Researcher: The target is a thioredoxin family protein from Ectobacillus, and the binder is an antibody Fv made of a VH and a VL, each numbered sequentially along its own chain.
Target: MAIVNATDESFSDSVQDGFVLVGFWAPWSRASHMTETVLKELDEQWGDRLRVVRVNVDRCQAVAYQLGITSIPTWVLFKEGNPFKHITDSQPKSFLDNILQKHI
Starting Fv, the first baseline: VH: QVQLVQSGAEVKKPGSSVKVSCKASGGNFSIFGISWVRQAPGQGLEWMGGILTLFGTKNYAQKFQGRVTITADESTSTAYMELSSLRSEDTAVYYCARAQFYINSESGNFHQVLDIWGQGTTVTVSS VL: QSALTQPASVSASPGQSITISCTGTSSDIGDNNGVSWYQQHPGKAPKLLIFDVSKRPSGVSHRFSGSKSGNTASLTISGLQAEDEADYYCSSYLSNNKYVFGTGTKVTVL

Computed backbone of the complex, before any changes:
Amino acid sequence: MAIVNATDESFSDSVQDGFVLVGFWAPWSRASHMTETVLKELDEQWGDRLRVVRVNVDRCQAVAYQLGITSIPTWVLFKEGNPFKHITDSQPKSFLDNILQKHI
Amino acid sequence: QVQLVQSGAEVKKPGSSVKVSCKASGGNFSIFGISWVRQAPGQGLEWMGGILTLFGTKNYAQKFQGRVTITADESTSTAYMELSSLRSEDTAVYYCARAQFYINSESGNFHQVLDIWGQGTTVTVSS
Amino acid sequence: QSALTQPASVSASPGQSITISCTGTSSDIGDNNGVSWYQQHPGKAPKLLIFDVSKRPSGVSHRFSGSKSGNTASLTISGLQAEDEADYYCSSYLSNNKYVFGTGTKVTVL
Repeated sequence: MAIVNATDESFSDSVQDGFVLVGFWAPWSRASHMTETVLKELDEQWGDRLRVVRVNVDRCQAVAYQLGITSIPTWVLFKEGNPFKHITDSQPKSFLDNILQKHI
Repeated sequence: QVQLVQSGAEVKKPGSSVKVSCKASGGNFSIFGISWVRQAPGQGLEWMGGILTLFGTKNYAQKFQGRVTITADESTSTAYMELSSLRSEDTAVYYCARAQFYINSESGNFHQVLDIWGQGTTVTVSS
Repeated sequence: QSALTQPASVSASPGQSITISCTGTSSDIGDNNGVSWYQQHPGKAPKLLIFDVSKRPSGVSHRFSGSKSGNTASLTISGLQAEDEADYYCSSYLSNNKYVFGTGTKVTVL
């Protein structure tokens, strides 16, 4: 599946297996709208080695709160259902690629 | 002011199972993760496993893999730990503790800490 | 995973400072793993004192401080008081998402 738009109810199923990159965004944050484009490009590049998930913080408040999301965009890497990497602010695709290369 | 309240003491026979509950109350958010830690008489703390209740993720210590089952009911804010095939050496106080994430600022890695603990549940295994 | 090594006991007089060591490997202490310290009075549940090596939760006395050098984390209790008499455990959260505890240190106030 290309990009999954998770809710509080569907989030757990979205992150359980393998490596998952989650992009946190909101409609009221222009800077965070780029997360869709970045995630699409990463999904195409990384194929089956990476699942990409997009979270609207207004629709996933419990998830955002528990992960300590205080600014958007924010990126979180999961491995086998455990969050392990937290990346704040707008980042170019090349920065995220470098991090993914180190862990995937 | 989150509190974790555990079920009462249990006396069990070898070969049986025990299921201990851990209910969270207070504060403006229910439990996020729960770990189980036991302490045999006169001994140190030993981590058994945990659940990230919001994500459904479970992690177990290798020593207990296959004997321990950790579950959670988010609607009642209650976690459970079930230990099967009990032996006398399983006699201990069993604690639940809230597992909270934090982010190490140097690495950007997620870490966990056990910041709130239940009162403990004494399980005695004897013939 | 072996338990983290702590001294079995430490004692000092009121007003003195003590330091408790917690030694592991690069994988459990040295490489910026999350190190925490817990206090346990007899018959009571453990209480968090320090997390992330050196951070104090709200409500914990400034007399407790934490540090790390190489594969050894340290808890320092300054201005020792009678109520500090307790067992102390270090812990680390590992990259495989598991916890390891130290062997425990009994602090006696003379």

Modeller: One caution applies throughout: the structures and every effect on binding described here are computed predictions, and none has been measured.

Researcher: First mutation: VH Thr57Ile, in CDR-H2. The threonine hydrogen-bonds to the target's Gln16 and to the backbone of its Gly81, and also packs against Gly81. True or false: Thr57Ile is predicted to boost the binder's affinity for the target.

Modeller: False; predicted affinity goes down, and by a large margin. The baseline stays as it is. Ile57 still rests on Gly81, but both hydrogen bonds disappear, and nearby VH Phe55 loses its backbone hydrogen bond to Gln16 and its packing on Pro83. The likely reason is that isoleucine's purely hydrocarbon side chain cannot replace threonine's polar contacts.

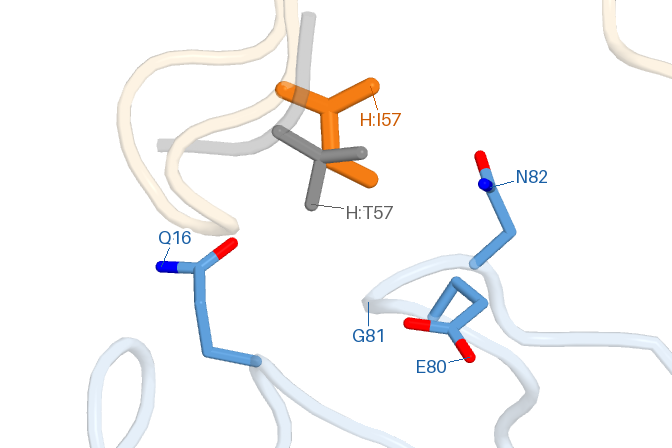
VH Thr57Ile beside the target's Gln16, Glu80, Gly81 and Asn82, with the old side chain in gray, the new one in orange and target residues in blue. In every panel, a dashed line is a polar contact in that particular model; the text follows the consensus of the predictions, so the two can differ.

Researcher: Same threonine, same baseline, but now Thr57Arg, which is polar, long and charged. Good or bad for predicted binding?

Modeller: Bad, though by a plain rather than a large margin, so this mutant is dropped too. Arg57 hydrogen-bonds to the backbone of the target's Glu80 and keeps touching Gly81. Around it, VH Leu54 loses Ala62, Phe55 loses Pro83, and Asn59 loses its hydrogen bond to Asn82. Perhaps the arginine is simply too large here: it finds a polar partner, but its neighbours lose theirs.

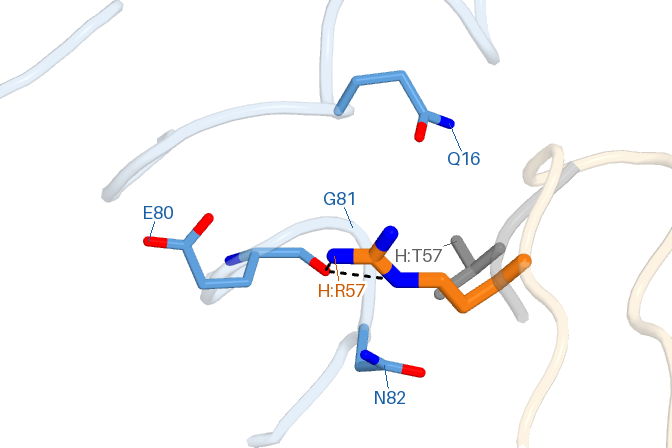
VH Thr57Arg beside the target's Gln16, Glu80, Gly81 and Asn82.

Researcher: Next, a double mutant: VH Gly33Ala in CDR-H1 with VH Ala99Val in CDR-H3. Neither original residue has a steady contact with the target. Would the pair likely compromise the hold of the binder on the target?

Modeller: Unlikely; the hold is predicted to tighten, by a plain margin. This mutant becomes the new baseline. Ala33 and Val99 each make only a light contact with the target's Gln66. Elsewhere, the backbone of VH Gly56 gains a hydrogen bond to Gln16, and VH Asn109 now packs against Lys85. A little extra nonpolar surface near Gln66 may help, but the mutations arrive together, so neither can claim the credit.

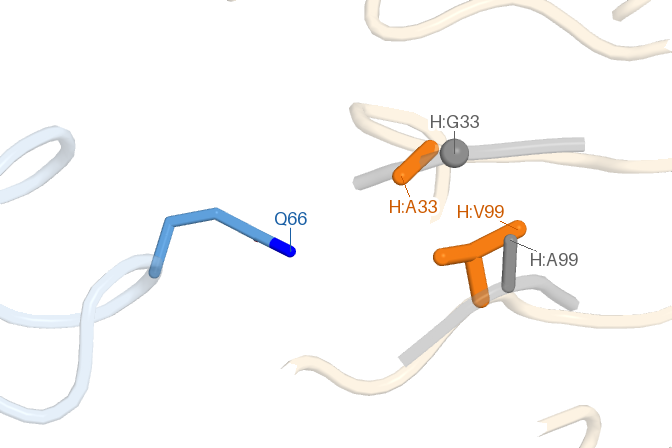
VH Gly33Ala and VH Ala99Val beside the target's Gln66.

Researcher: On that new baseline, VH Ile103Pro, in CDR-H3. The isoleucine packs against the target's His86. True or false: the mutation is predicted to boost affinity.

Modeller: False; predicted affinity goes down, plainly, and the baseline holds. Pro103 still packs on His86 and adds Gly68. VH Ser107 and Gly108 even gain backbone hydrogen bonds to Lys85 and His86, while Phe55 and Gly56 lose theirs to Gln16. The contacts are mixed and don't settle the matter; proline's rigidity within the loop is one possible cost.

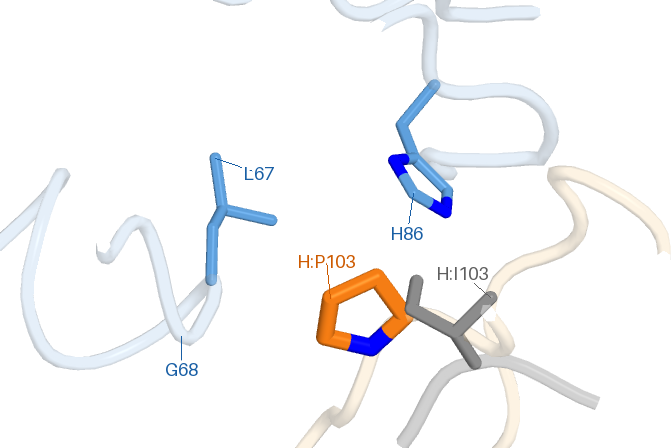
VH Ile103Pro beside the target's Leu67, Gly68 and His86.

Researcher: One residue along, VH Asn104Ser. The asparagine has no steady contact with the target. Good or bad for predicted binding?

Modeller: Neither good nor bad; the prediction is about level, so the baseline is kept. Ser104 makes no steady contact either, and the only change nearby is that VH Asn109 no longer packs on Phe84. A swap between two small polar residues that don't reach the target would be expected to matter little.

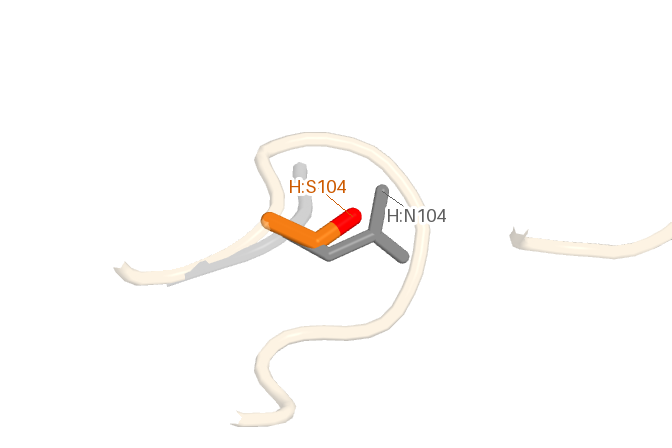
VH Asn104Ser, with no target residue close enough to be drawn.

Researcher: Now two mutations in CDR-H3: VH Val99Ala and VH Phe110Leu. Val99 lightly touches Gln66. Phe110 lies across the target's Leu67, Val76, Pro83, Phe84, Lys85 and His86, and its backbone pairs with that of Phe84. Would this likely compromise the hold?

Modeller: Yes, the prediction is a large loss, and the baseline is unchanged. Ala99 has no steady contact. Leu110 keeps Pro83, Phe84, His86 and the backbone pairing, but gives up Leu67, Val76 and Lys85. Leucine is smaller than phenylalanine and not aromatic, which may leave that surface less well covered. How much each mutation costs can't be read from this mutant alone.

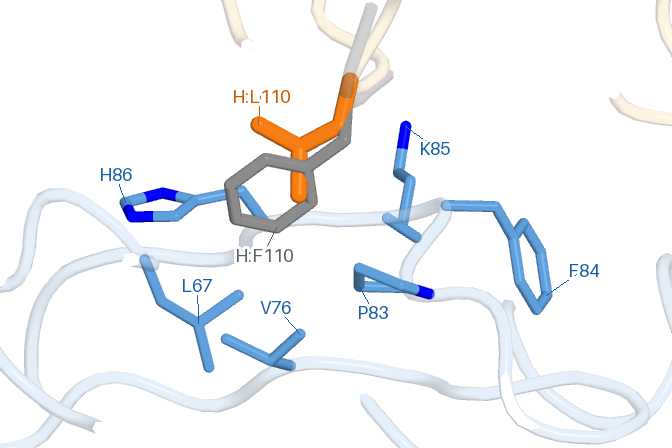
VH Phe110Leu beside the target's Leu67, Val76, Pro83, Phe84, Lys85 and His86.

Researcher: VH Phe101Tyr, also in CDR-H3. In the baseline, Phe101 packs on the target's Gln66 and Pro83. True or false: adding a hydroxyl there is predicted to boost affinity.

Modeller: False; predicted affinity goes down by a plain margin, and the mutant is set aside. Tyr101 touches the same two residues, so the contacts don't explain the loss. One possibility is that the added hydroxyl is a polar group with no partner to repay it.

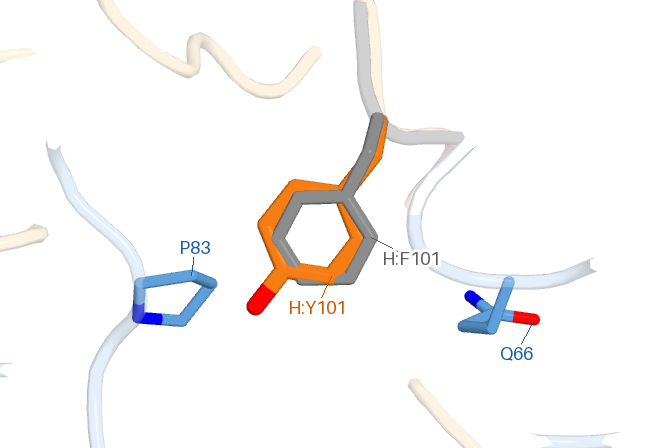
VH Phe101Tyr beside the target's Gln66 and Pro83.

Researcher: Back to position 103, with VH Ile103Gln. The isoleucine packs on His86, and glutamine could offer a polar contact instead. Good or bad for predicted binding?

Modeller: Bad, plainly so, and the baseline stands. Gln103 does hydrogen-bond to the backbone of His86 and still packs against it. The likely reading is that this bond doesn't make up for replacing a nonpolar side chain with a polar one.

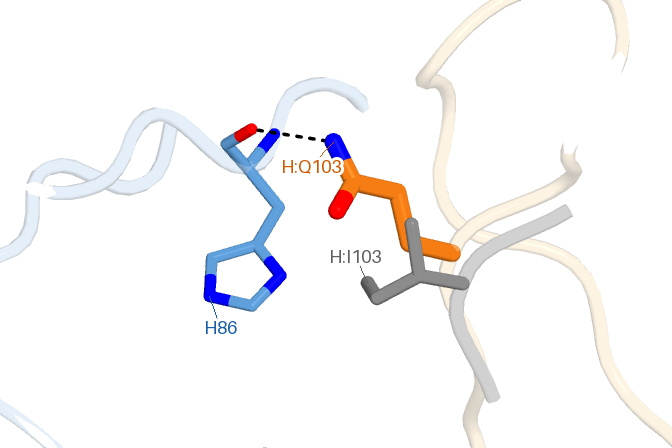
VH Ile103Gln beside the target's His86.

Researcher: Another pair: VH Gly56Asn in CDR-H2 and VH Phe110Arg in CDR-H3. Gly56 gives a backbone hydrogen bond to Gln16, and Phe110 has the broad packing already described. Would this likely compromise the hold?

Modeller: Yes, it is predicted to compromise it badly, so nothing carries forward. Neither new side chain is placed with confidence, so their contacts can't be described. Putting a charged arginine where an aromatic ring covers largely nonpolar surface is a plausible cause, but the asparagine may share the blame.

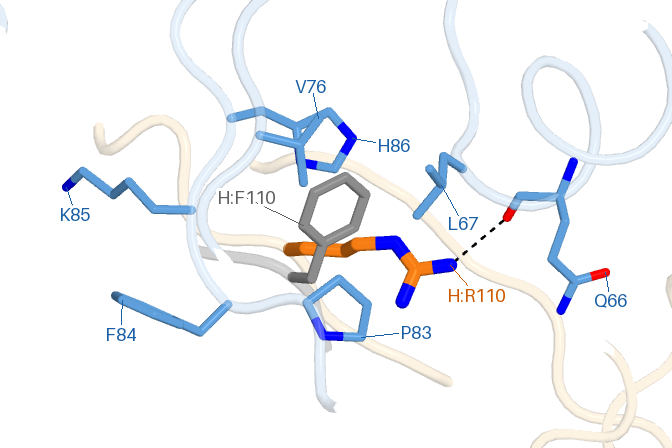
VH Phe110Arg beside the target's Gln66, Leu67, Val76, Pro83, Phe84, Lys85 and His86.

Researcher: VH Phe101Ser, then: a much smaller residue where Phe101 packs on Gln66 and Pro83. True or false: it is predicted to boost affinity.

Modeller: False; predicted affinity goes down by a large margin, and the baseline remains. Ser101 hydrogen-bonds to the backbone of Gln66 and touches Leu67, but its packing on Pro83 is gone. The loss of a large aromatic surface probably outweighs one new hydrogen bond.

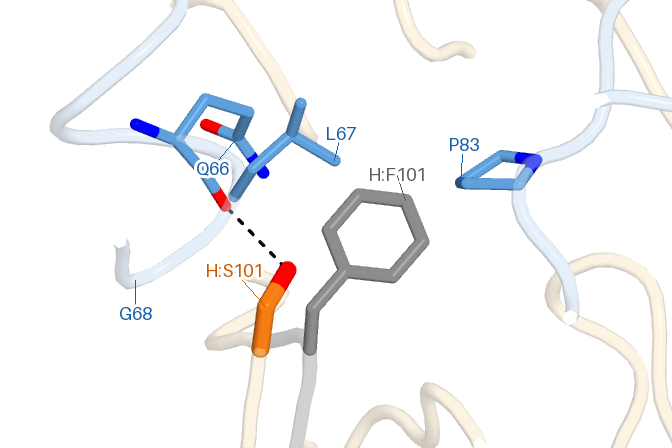
VH Phe101Ser beside the target's Gln66, Leu67, Gly68 and Pro83.

Researcher: Two neighbours in CDR-H2: VH Phe55Leu and VH Gly56His. Phe55 packs on the target's Phe11, Leu67, Phe78 and Pro83, and both residues give backbone hydrogen bonds to Gln16. Good or bad for predicted binding?

Modeller: Bad, by a large margin; the baseline is kept. Leu55 retains Phe11 and its backbone bond but loses Leu67, Phe78 and Pro83. His56 only grazes Ser12 and Gln16, without the glycine's hydrogen bond. Leucine's smaller, non-aromatic side chain probably fills less of this nonpolar site, though the two mutations can't be separated.

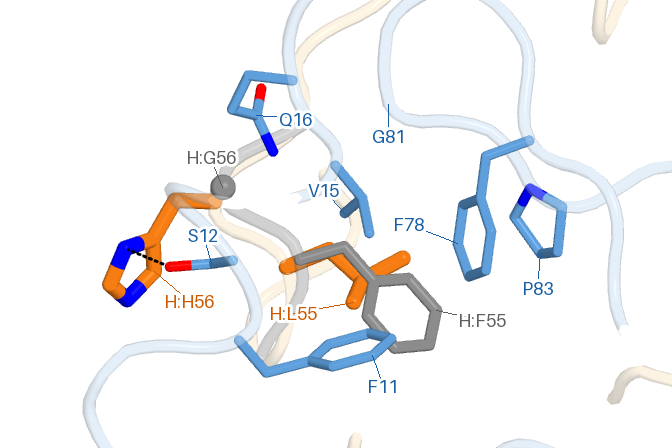
VH Phe55Leu and VH Gly56His beside the target's Phe11, Ser12, Val15, Gln16, Phe78, Gly81 and Pro83.

Researcher: Staying in that loop, VH Gly56Tyr with VH Thr57His. Gly56 bonds to Gln16 through its backbone; Thr57, in this baseline, hydrogen-bonds to the backbone of Gly81 and packs on it. Would the pair likely compromise the hold?

Modeller: Yes, with a large predicted loss, and the baseline doesn't move. Neither new side chain has a reliable modelled position. Both are far bulkier than what they replace, so crowding is a reasonable guess, but which one does the harm is unknown.

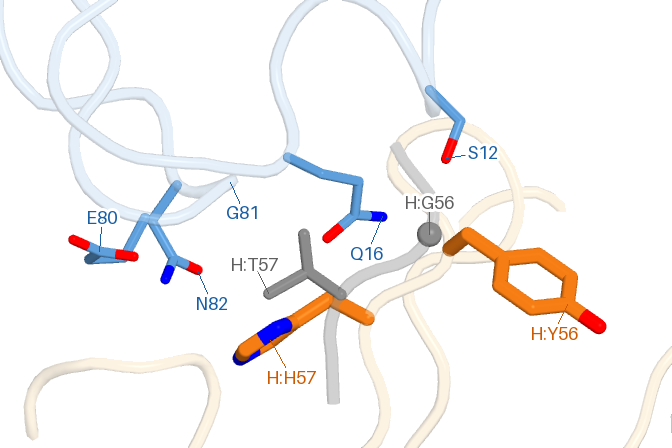
VH Gly56Tyr and VH Thr57His beside the target's Ser12, Gln16, Glu80, Gly81 and Asn82.

Researcher: VH Phe110Leu by itself this time, with Val99 left in place. The phenylalanine's packing runs from Leu67 to His86. True or false: it is predicted to boost affinity.

Modeller: False; predicted affinity goes down, plainly, and the mutant is not kept. Leu110 again holds Pro83, Phe84 and His86 but not Leu67, Val76 or Lys85. So the leucine is costly alone, probably through lost aromatic surface. Its loss is smaller than when Val99Ala came with it, which hints that Val99 also contributes.

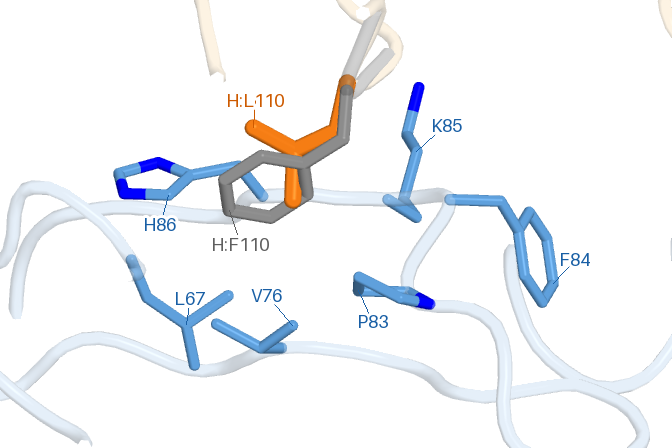
VH Phe110Leu as a single mutation, beside the target's Leu67, Val76, Pro83, Phe84, Lys85 and His86.

Researcher: VH Thr57Asn with VH Val99Arg. Thr57 holds Gly81, and Val99 lightly touches Gln66. Good or bad for predicted binding?

Modeller: Bad, and by a large margin, so the baseline stays put. Asn57 hydrogen-bonds to the target's Asn82 instead of Gly81, and the backbone of Arg99 bonds to Gln66. Meanwhile Phe55 and Gly56 lose their backbone bonds to Gln16, and VH Asn59 loses Asn82. The new polar contacts seem to come at the expense of old ones, with the blame unassigned between the two.

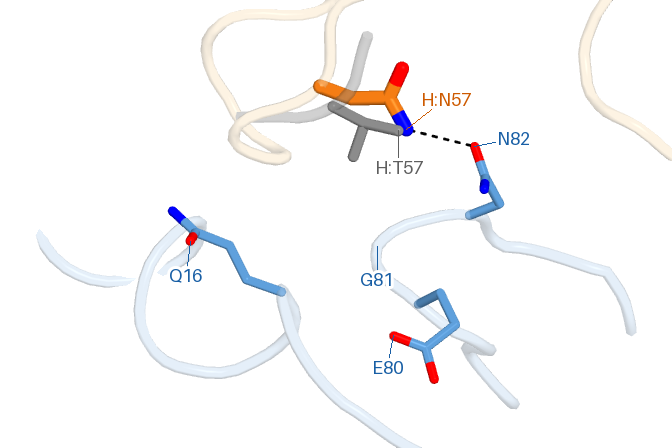
VH Thr57Asn beside the target's Gln16, Glu80, Gly81 and Asn82.

Researcher: In CDR-H1, VH Phe32Tyr. The phenylalanine has only a light contact with Gln66. Would the mutation likely compromise the hold?

Modeller: Unlikely; the hold is predicted to stay about the same, and the baseline is retained. Tyr32 packs on the target's Ala62 instead. Both residues are aromatic and of similar size, and at the edge of the contact that exchange seems to change little.

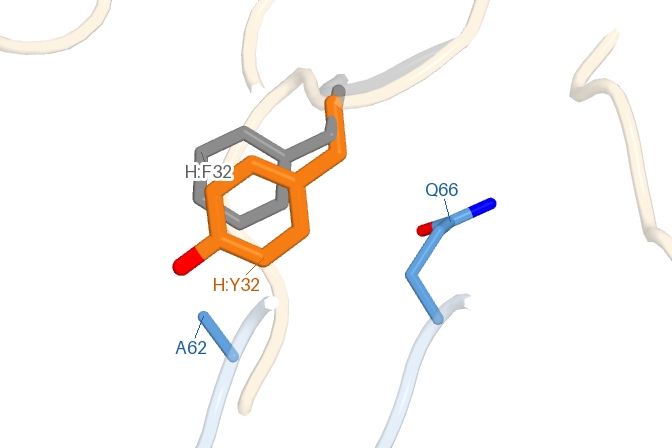
VH Phe32Tyr beside the target's Ala62 and Gln66.

Researcher: Position 110 again, with VH Phe110Tyr. It keeps an aromatic ring and adds a hydroxyl to a residue that packs from Leu67 to His86. True or false: it is predicted to boost affinity.

Modeller: True; predicted affinity goes up, by a plain margin, and this mutant becomes the baseline. Tyr110 keeps all of the phenylalanine's packing and its backbone pairing with Phe84, and its side chain adds a hydrogen bond to the backbone of Leu67. VH Ser107 and Gly108 also gain backbone bonds to Lys85 and His86, while Asn109 loses its packing on Phe84 and Lys85. The likely gain is a polar contact won without giving up aromatic surface.

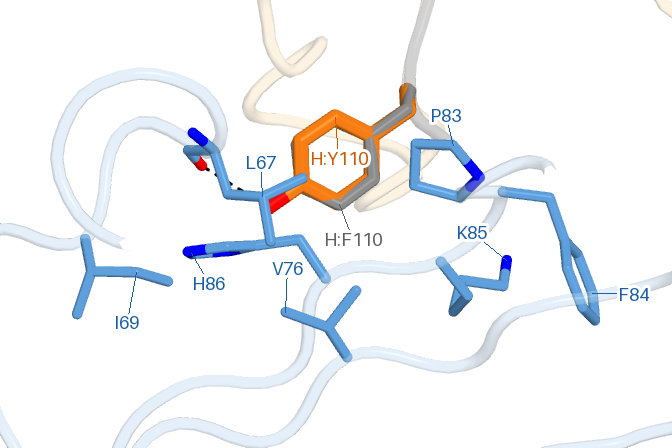
VH Phe110Tyr beside the target's Leu67, Ile69, Val76, Pro83, Phe84, Lys85 and His86.

Researcher: Which design ends up best overall, and how does it differ from the start?

Modeller: That last mutant. It carries VH Gly33Ala, Ala99Val and Phe110Tyr, and is predicted to bind far better than the starting Fv.
Best design: VH: QVQLVQSGAEVKKPGSSVKVSCKASGGNFSIFAISWVRQAPGQGLEWMGGILTLFGTKNYAQKFQGRVTITADESTSTAYMELSSLRSEDTAVYYCARVQFYINSESGNYHQVLDIWGQGTTVTVSS VL: QSALTQPASVSASPGQSITISCTGTSSDIGDNNGVSWYQQHPGKAPKLLIFDVSKRPSGVSHRFSGSKSGNTASLTISGLQAEDEADYYCSSYLSNNKYVFGTGTKVTVL

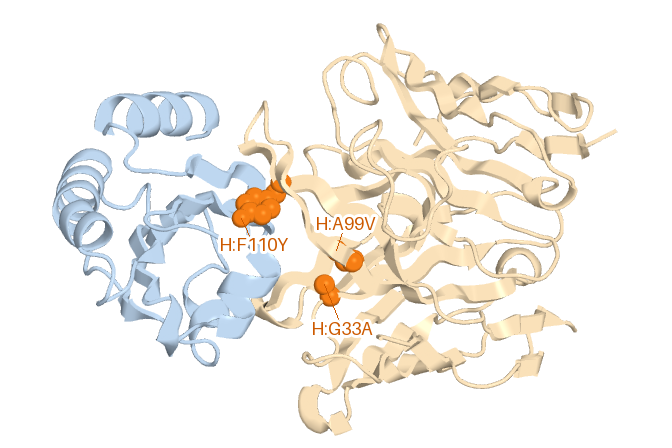
The whole complex of the best design, target in pale blue and binder in pale orange, with the side chains that differ from the start as orange spheres.

Researcher: So what does this target want from a binder?

Modeller: The predictions favor large aromatic side chains from VH over its nonpolar surface. Position 110 carries the broadest contact, and tyrosine is favored there over phenylalanine, with leucine worse. Position 101 favors phenylalanine: tyrosine costs something and serine much more. So a hydroxyl pays at 110, where it finds a partner, but not at 101. Phe55 also looks worth keeping, though its leucine swap was tested only alongside a change at Gly56.

At position 57 the predictions favor threonine, small and polar, beside Gly81. Isoleucine and arginine both lose out alone, and asparagine and histidine do so in pairs. Ile103 is best left nonpolar and flexible against His86, since neither proline nor glutamine matches it. Gly56 probably should stay glycine, but every replacement came with a second mutation, so that remains uncertain.

Near Gln66, small nonpolar residues at 33 and 99 are favored as a pair. Positions 32 and 104 tolerate the swaps tried. What to avoid, on these predictions, is shrinking the aromatics, crowding the loop around 56 and 57, or accepting a new hydrogen bond that costs established packing.